# Side-chain swaps in a minibinder against Septicolysin

The target is Septicolysin: MKLAEALLLRSDMQTKLASLQQRINSNILVQEGDTPSEDPNQLIQEASAVNRELHDLIQRIHATNAQAAASNGKKLLELIIERDALTSQHRILQQAIDNSRRENGRYSSSEIRWIKTISVADIQKQADDISKQLRQNNLEIQASNWQVDLI

The starting binder is: QSPADRIFELFLRARERLRQGPSSASAAAEQLRAEVRKYGGDLRLTAFVLDLFNNPNPESVYERFRRQ

A model of the two together, with the target as the first chain:
């Protein structure tokens, strides 16, 4: 099974588990004189089995991410960590740019102006470079998910 | 209509086809892969695709993307 297919299977099991939870909730408590539409004991047993299978799959996905090489020669875990680091850095720079475009005061008490203490153009260039790296990193993760076999 | 709408539809189809067996899953998965490649120059869509695969609730990922 390809890693991408394992991720889809994980998503399906998570959806099934959520559905089983809703069915348990709807059947665990009924009005006096009514009977539940489904046996909540059987639903709990089924949910427990799906939960075990799901977490066995999750363990295999993590093992695969830690051991598999991407098409570019990096380990898949390195690409995932780089994505998080690039996303965080992009947020840092973007927040700085956003704050440089705001007037922090609605007035100046002595006609004292707010000034920019750093080149916004240089920060924007850095943010654009990170966006390019993120696009390439995201594409490498996607390509690797379709090529790497689940361990 | 939108690229995100098409990608989300293909994601749900590929996930459903896994219940029918690996050959059905592979065909649907290849359609999804081909569609995603069209938008490799779009950071927002490439991040959206990864979030669909990784989030326990891909429907919420799709709805949040649509609101932006």
């Amino acid at each position: 099974m390809k890693l991408a297919e394992a991720l889809l299977l994980r998503s399906d099991m998570q959806t099934k588990l959520a559905s089983l939870q809703q069915r348990i909730n709807s059947n665990i408590l009924v009005q006096e004189g009514d009977t539940p539409s489904e046996d909540p004991n059987q639903l709990i047993q089924e949910a427990s089995a799906v939960n075990r299978e799901l977490h066995d799959l999750i363990q295999r996905i993590h093992a695969t991410n830690a051991q598999a090489a991407a098409s570019n020669g990096k380990k898949l875990l390195e690409l995932i960590i780089e994505r998080d680091a690039l996303t965080s850095q992009h947020r840092i720079l973007q927040q700085a740019i956003d704050n440089s475009r705001r007037e922090n005061g609605r007035y100046s008490s002595s006609e004292i102006r707010w000034i920019k203490t750093i080149s916004v153009a240089d920060i924007q260039k850095q943010a654009d470079d990170i966006s390019k790296q993120l696009r390439q990193n995201n594409l490498e993760i996607q390509a690797s998910n379709w090529q790497v076999d689940l361990i | 209509q939108s690229p995100a709408d098409r990608i989300f539809e293909l994601f749900l189809r590929a996930r459903e086809r896994l219940r029918q067996g690996p050959s059905s899953a592979s065909a649907a998965a290849e359609q999804l892969r081909a569609e995603v490649r069209k938008y490799g120059g779009d950071l927002r869509l490439t991040a959206f695709v990864l979030d669909l695969f990784n989030n326990p609730n891909p429907e919420s990922v799709y709805e949040r993307f649509r609101r932006q």

All structures and outcomes here are computed predictions, plausible but not checked by measurement.

1. Think of the binder swaps Phe11→His and Phe53→Tyr as a large downgrade to predicted binding. In the starting design, Phe11 on helix 1 and Phe53 on helix 3 both rest against target Leu8, and Phe53 also meets target Leu7 and Trp146. The variant cannot be placed reliably on the target. Both new rings are more polar, which may suit this greasy patch poorly.

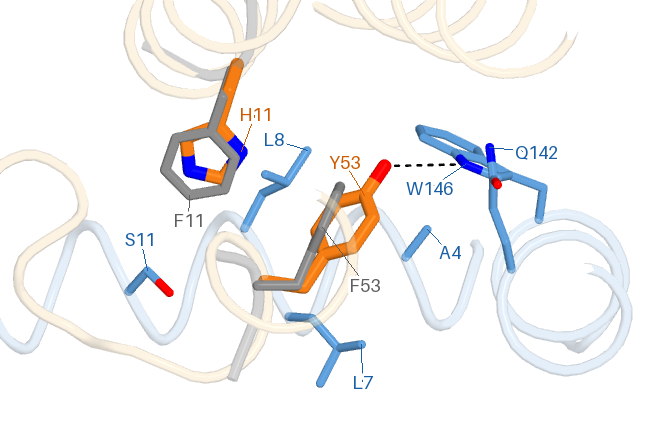
Phe11→His and Phe53→Tyr near target Leu7, Leu8 and Trp146, with old side chains gray, new ones orange and target residues blue. These views use one predicted model apiece and draw its polar contacts as dashes; a bond that most other predictions lack is treated as absent in the text.

2. The Arg15→His, Pro22→Lys design is expected to bind far less avidly than the running best, still the starting design. From helix 1, Arg15 lies along target Leu8, Ser11 and Asp12 and hydrogen-bonds to Ser11 and Thr15, while binder Pro22 makes no lasting contact. No dependable complex emerges. Histidine may lack arginine's reach, though losing the proline could also matter.

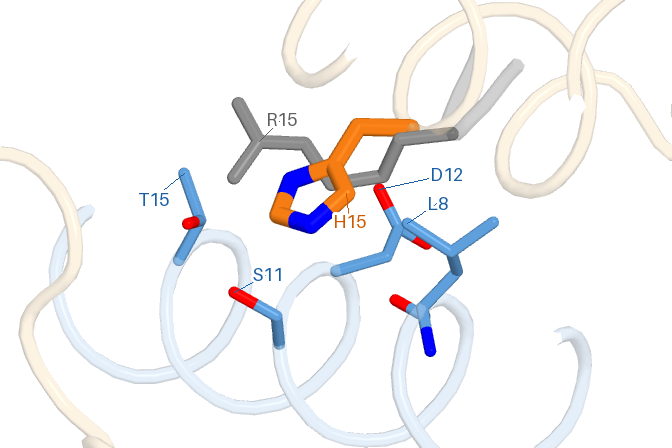
Arg15→His beside target Leu8, Ser11, Asp12 and Thr15.

3. The predicted outcome of Arg15→Asn with Leu32→Phe is a large loss of binding. Asn15 keeps the hydrogen bond to target Ser11 but not to Thr15, again suggesting that length matters. On helix 2, Phe32 retains leucine's contact with target Trp146 and adds Leu8, while binder Asn54 loses its hydrogen bond to target Arg10. Extra packing does not guarantee a better design.

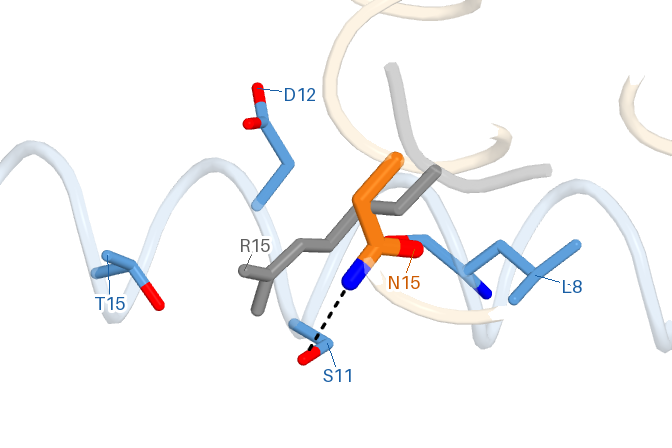
Arg15→Asn beside target Leu8, Ser11, Asp12 and Thr15.

4. For Phe11→Leu with Arg19→Tyr, computed binding falls far below the running best. Leu11 still touches target Leu8, but binder Arg15 no longer does, and binder Asn54 now bonds to target Arg10 through its backbone. On helix 1, Tyr19 replaces arginine's salt bridge to target Asp12 with a hydrogen bond. Giving up that charge pairing plausibly contributes.

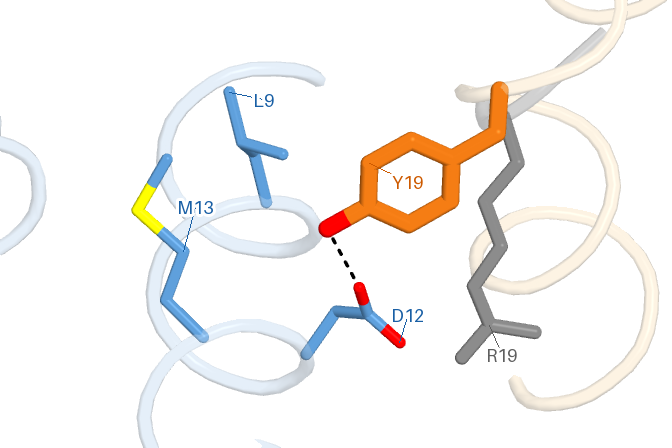
Arg19→Tyr near target Leu9, Asp12 and Met13.

5. With Leu43→Met and Phe53→Ala, modelled binding is greatly diminished. Leu43, on helix 3, sits against target Ser131, Leu134 and Arg135, and the variant finds no convincing fit. Methionine is more flexible than leucine, and alanine removes the whole ring that covered target Leu7, Leu8 and Trp146, probably leaving a gap.

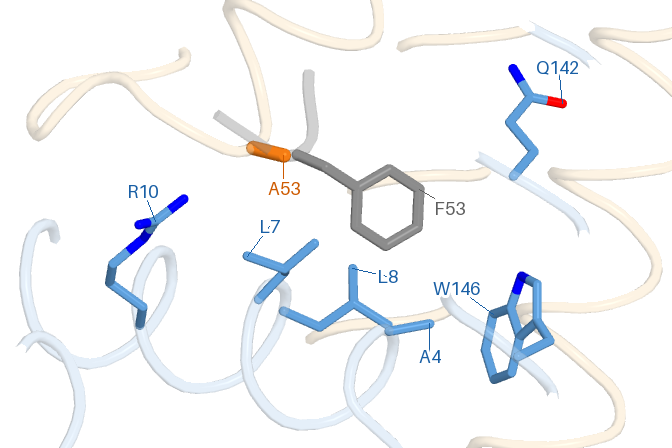
Phe53→Ala among target Leu7, Leu8, Arg10 and Trp146.

6. Next come Ala29→Tyr and Arg33→Trp; relative to the running best, predicted binding deteriorates sharply. Both original helix 2 residues lean on target Trp146, and the variant's position on the target is uncertain. Aromatic rings can stack with tryptophan, but these two together may crowd it.

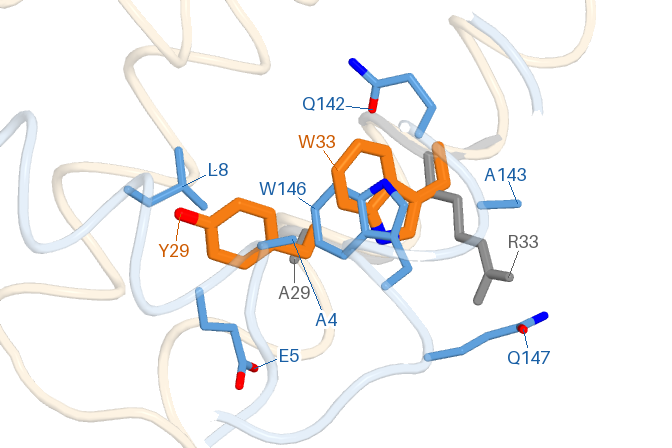
Ala29→Tyr and Arg33→Trp, overlaid on the running best's pose, near target Leu8, Gln142 and Trp146.

7. Think of Arg33→Leu with Ala47→Lys as a major downgrade to expected binding. Arg33 originally contacts target Trp146, and Ala47, on helix 3, only grazes target Arg83 and Asn138. With no trustworthy complex to inspect, the reasons are tentative: leucine may cover the tryptophan less well, and lysine brings a positive charge close to target Arg83.

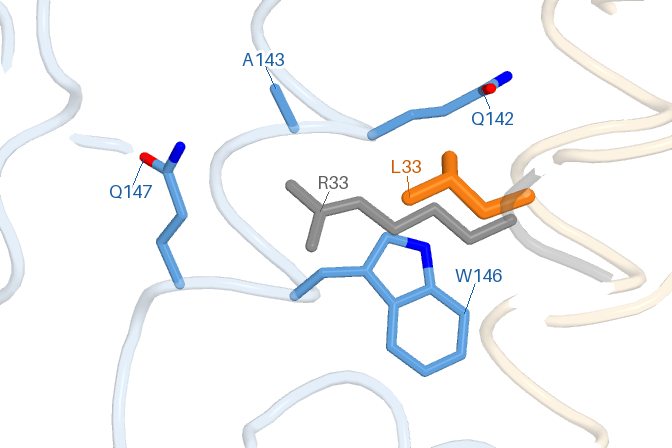
Arg33→Leu near target Gln142, Ala143, Trp146 and Gln147.

8. The Leu50→Val, Asp51→Phe design is predicted to bind much more weakly than the running best. On helix 3, Leu50 nestles among target Arg83, Asn138, Ile141 and Gln142, while Asp51 forms a salt bridge with that arginine. The variant has no clear binding arrangement. Valine probably fills the space less fully, and phenylalanine cannot pair with the charge as aspartate does.

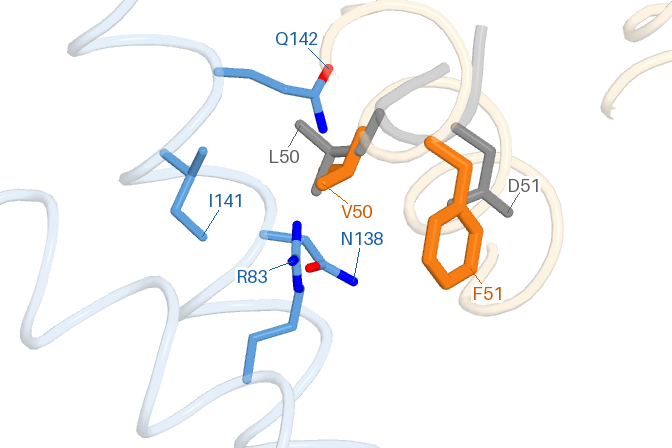
Leu50→Val and Asp51→Phe near target Arg83, Asn138, Ile141 and Gln142.

9. The computed outcome of Asn54→Glu with Pro56→Glu is a loss of binding. Position 54 switches from a side-chain to a backbone hydrogen bond with target Arg10, and loop position 56 still touches target Gln14. Binder Val36 gains packing against target Gln142, and the backbone of binder Ala47 bonds to target Arg83. These contacts do not explain the decline; losing proline's rigidity might.

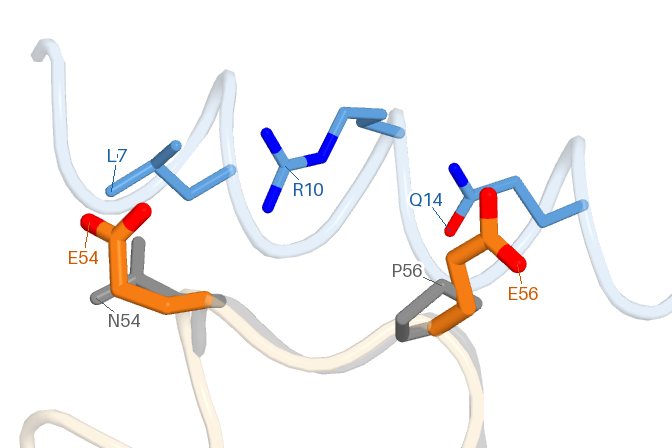
Asn54→Glu and Pro56→Glu near target Leu7, Arg10 and Gln14.

10. For Arg33→Glu with Leu50→Pro, the result is a steep drop in predicted binding. The original residues meet target Trp146 and the surface around Ile141, respectively, and the variant cannot be positioned with confidence. Proline lacks the backbone hydrogen a helix needs and may distort helix 3, although the charge reversal at position 33 could also contribute.

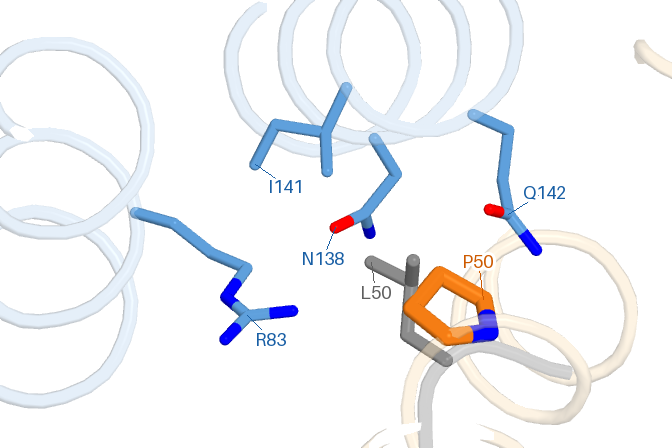
Leu50→Pro near target Arg83, Asn138, Ile141 and Gln142.

11. With Ala47→Thr and Asn55→Leu, modelled binding is enhanced. Where alanine only brushed the target, Thr47 hydrogen-bonds to target Asn138, and binder Thr46 now packs against that residue too. Loop position 55 still just skims target Gln14, and binder Asn54 shifts to a backbone bond with target Arg10. The new hydroxyl is a plausible cause, though neither swap is tested alone. Both carry forward in the new running best.

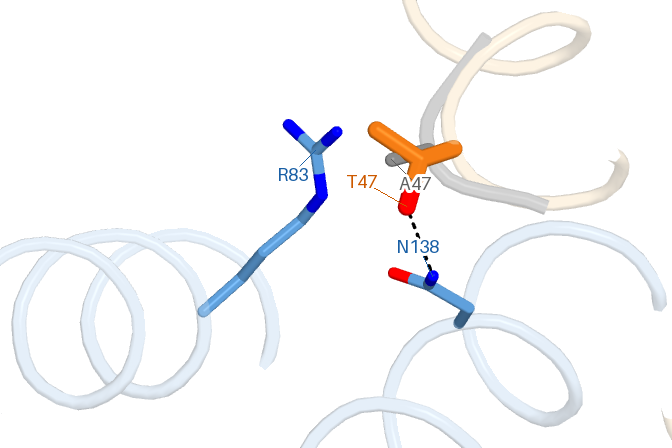
Ala47→Thr beside target Arg83 and Asn138.

12. Next are Thr46→Gln and Phe53→Val; against the running best, predicted binding deteriorates greatly. Gln46 touches target Asn138 but loses threonine's hydrogen bond. Val53 keeps target Leu7 and its own backbone bond to Arg10, but gives up Ala4, Leu8 and Trp146, suggesting that a small hydrophobic residue cannot span this patch. Binder Asn54 also loses its bond to target Arg10.

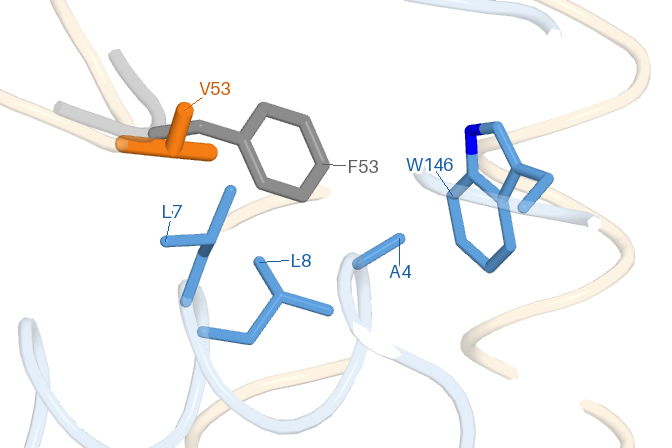
Phe53→Val among target Ala4, Leu7, Leu8 and Trp146.

13. Think of Thr46→Tyr with Thr47→Tyr as a severe downgrade to computed binding. Both threonines hydrogen-bond to target Asn138, and the variant yields no reliable complex. Tyrosine also carries a hydroxyl, but at the far end of a ring that is probably too bulky where helix 3 lies close to the target.

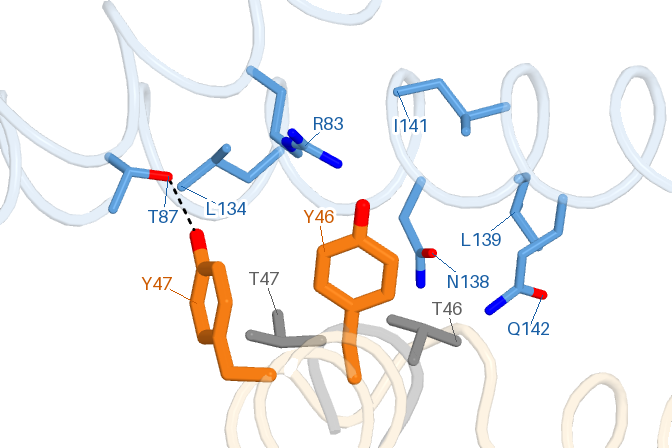
Thr46→Tyr and Thr47→Tyr near target Arg83, Leu134, Asn138 and Gln142.

14. The Glu9→Ala, Val36→Ser design is expected to bind more avidly than the running best, and it takes that place with both swaps. Position 9, on helix 1, has no persistent target contact before or after, and position 36, on helix 2, stays at the fringe of target Gln142. The contacts leave this gain unexplained.

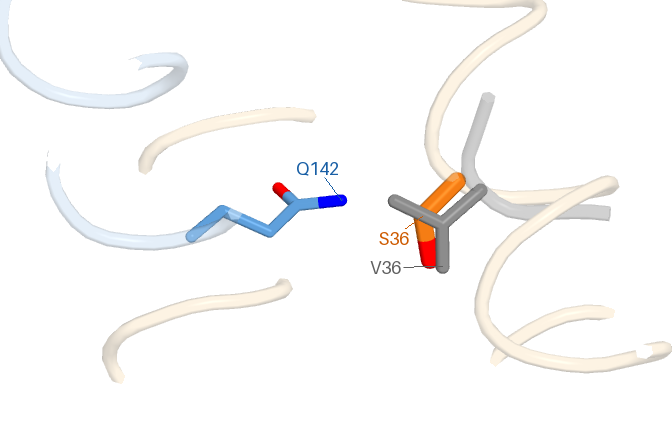
Val36→Ser beside target Gln142.

15. The predicted outcome of Ala29→Val with Thr46→Ser is an improvement in binding. Val29 keeps the contact with target Trp146, Ser46 preserves both the packing and the hydrogen bond at target Asn138, and binder Leu32 now reaches target Leu8. These modest size changes may let the helices sit more snugly, though their effects cannot be separated. Both join the running best.

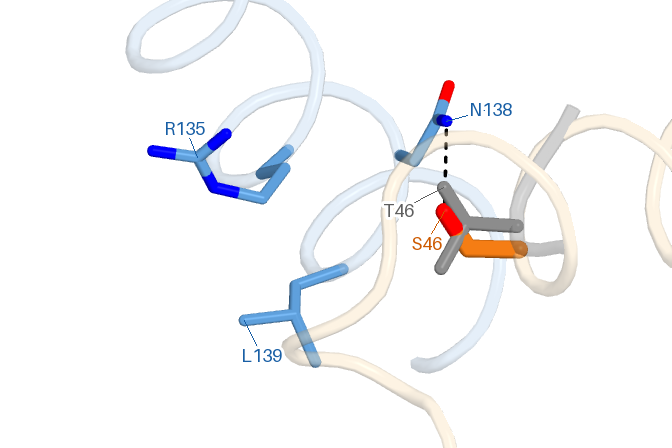
Thr46→Ser near target Arg135, Asn138 and Leu139.

16. For Ser23→Pro with Asn57→Asp, modelled binding is roughly at parity with the running best. Neither position, one on helix 2 and one in a loop, holds a contact with the target before or after, which fits the lack of effect. The swaps are not kept.

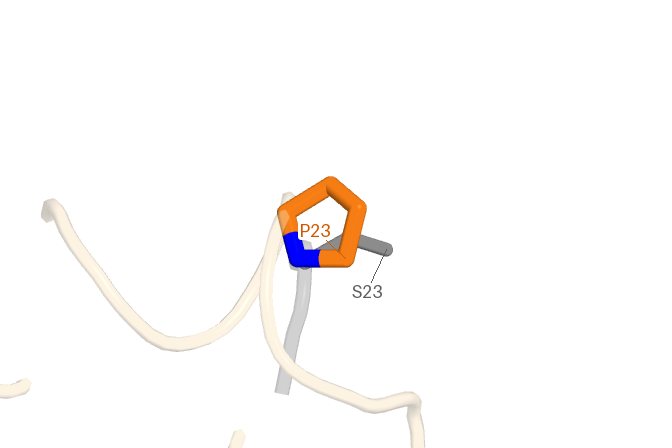
Ser23→Pro, with no target residue near enough to draw.

The best overall is design 15, which carries Glu9→Ala, Ala29→Val, Val36→Ser, Thr46→Ser, Ala47→Thr and Asn55→Leu. It is predicted to bind far better than the start, with a confidently modelled interface that includes a hydrogen bond from the backbone of binder Ser36 to target Gln142.

Its sequence is: QSPADRIFALFLRARERLRQGPSSASAAVEQLRAESRKYGGDLRLSTFVLDLFNLPNPESVYERFRRQ

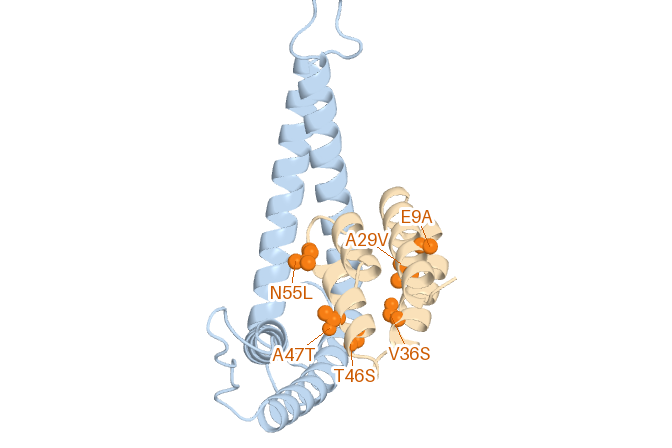
The whole final complex, with the target pale blue, the binder pale orange and side chains that differ from the start as orange spheres.

Against Septicolysin, the predictions favor hydrophobic cover for target Leu8 and Trp146. Binder Phe53 spans both, supported by Phe11, Leu18, Leu32, a compact Val29 and the long side chain of Arg33. Binder Leu43 and Leu50 extend the packing along the target helix from Ser131 to Gln142. Among polar contacts, they favor binder Arg15 reaching target Ser11 and Thr15, binder Arg19 paired with target Asp12, binder Asp51 paired with target Arg83, and small hydroxyl side chains at binder positions 46 and 47 for target Asn138.

The predictions disfavor shrinking binder Phe53 or making it more polar, replacing the interface arginines, placing large rings at positions 29, 33, 46 and 47, and disturbing Leu50 and Asp51. Because every design changes two residues together, each single-position preference remains an inference.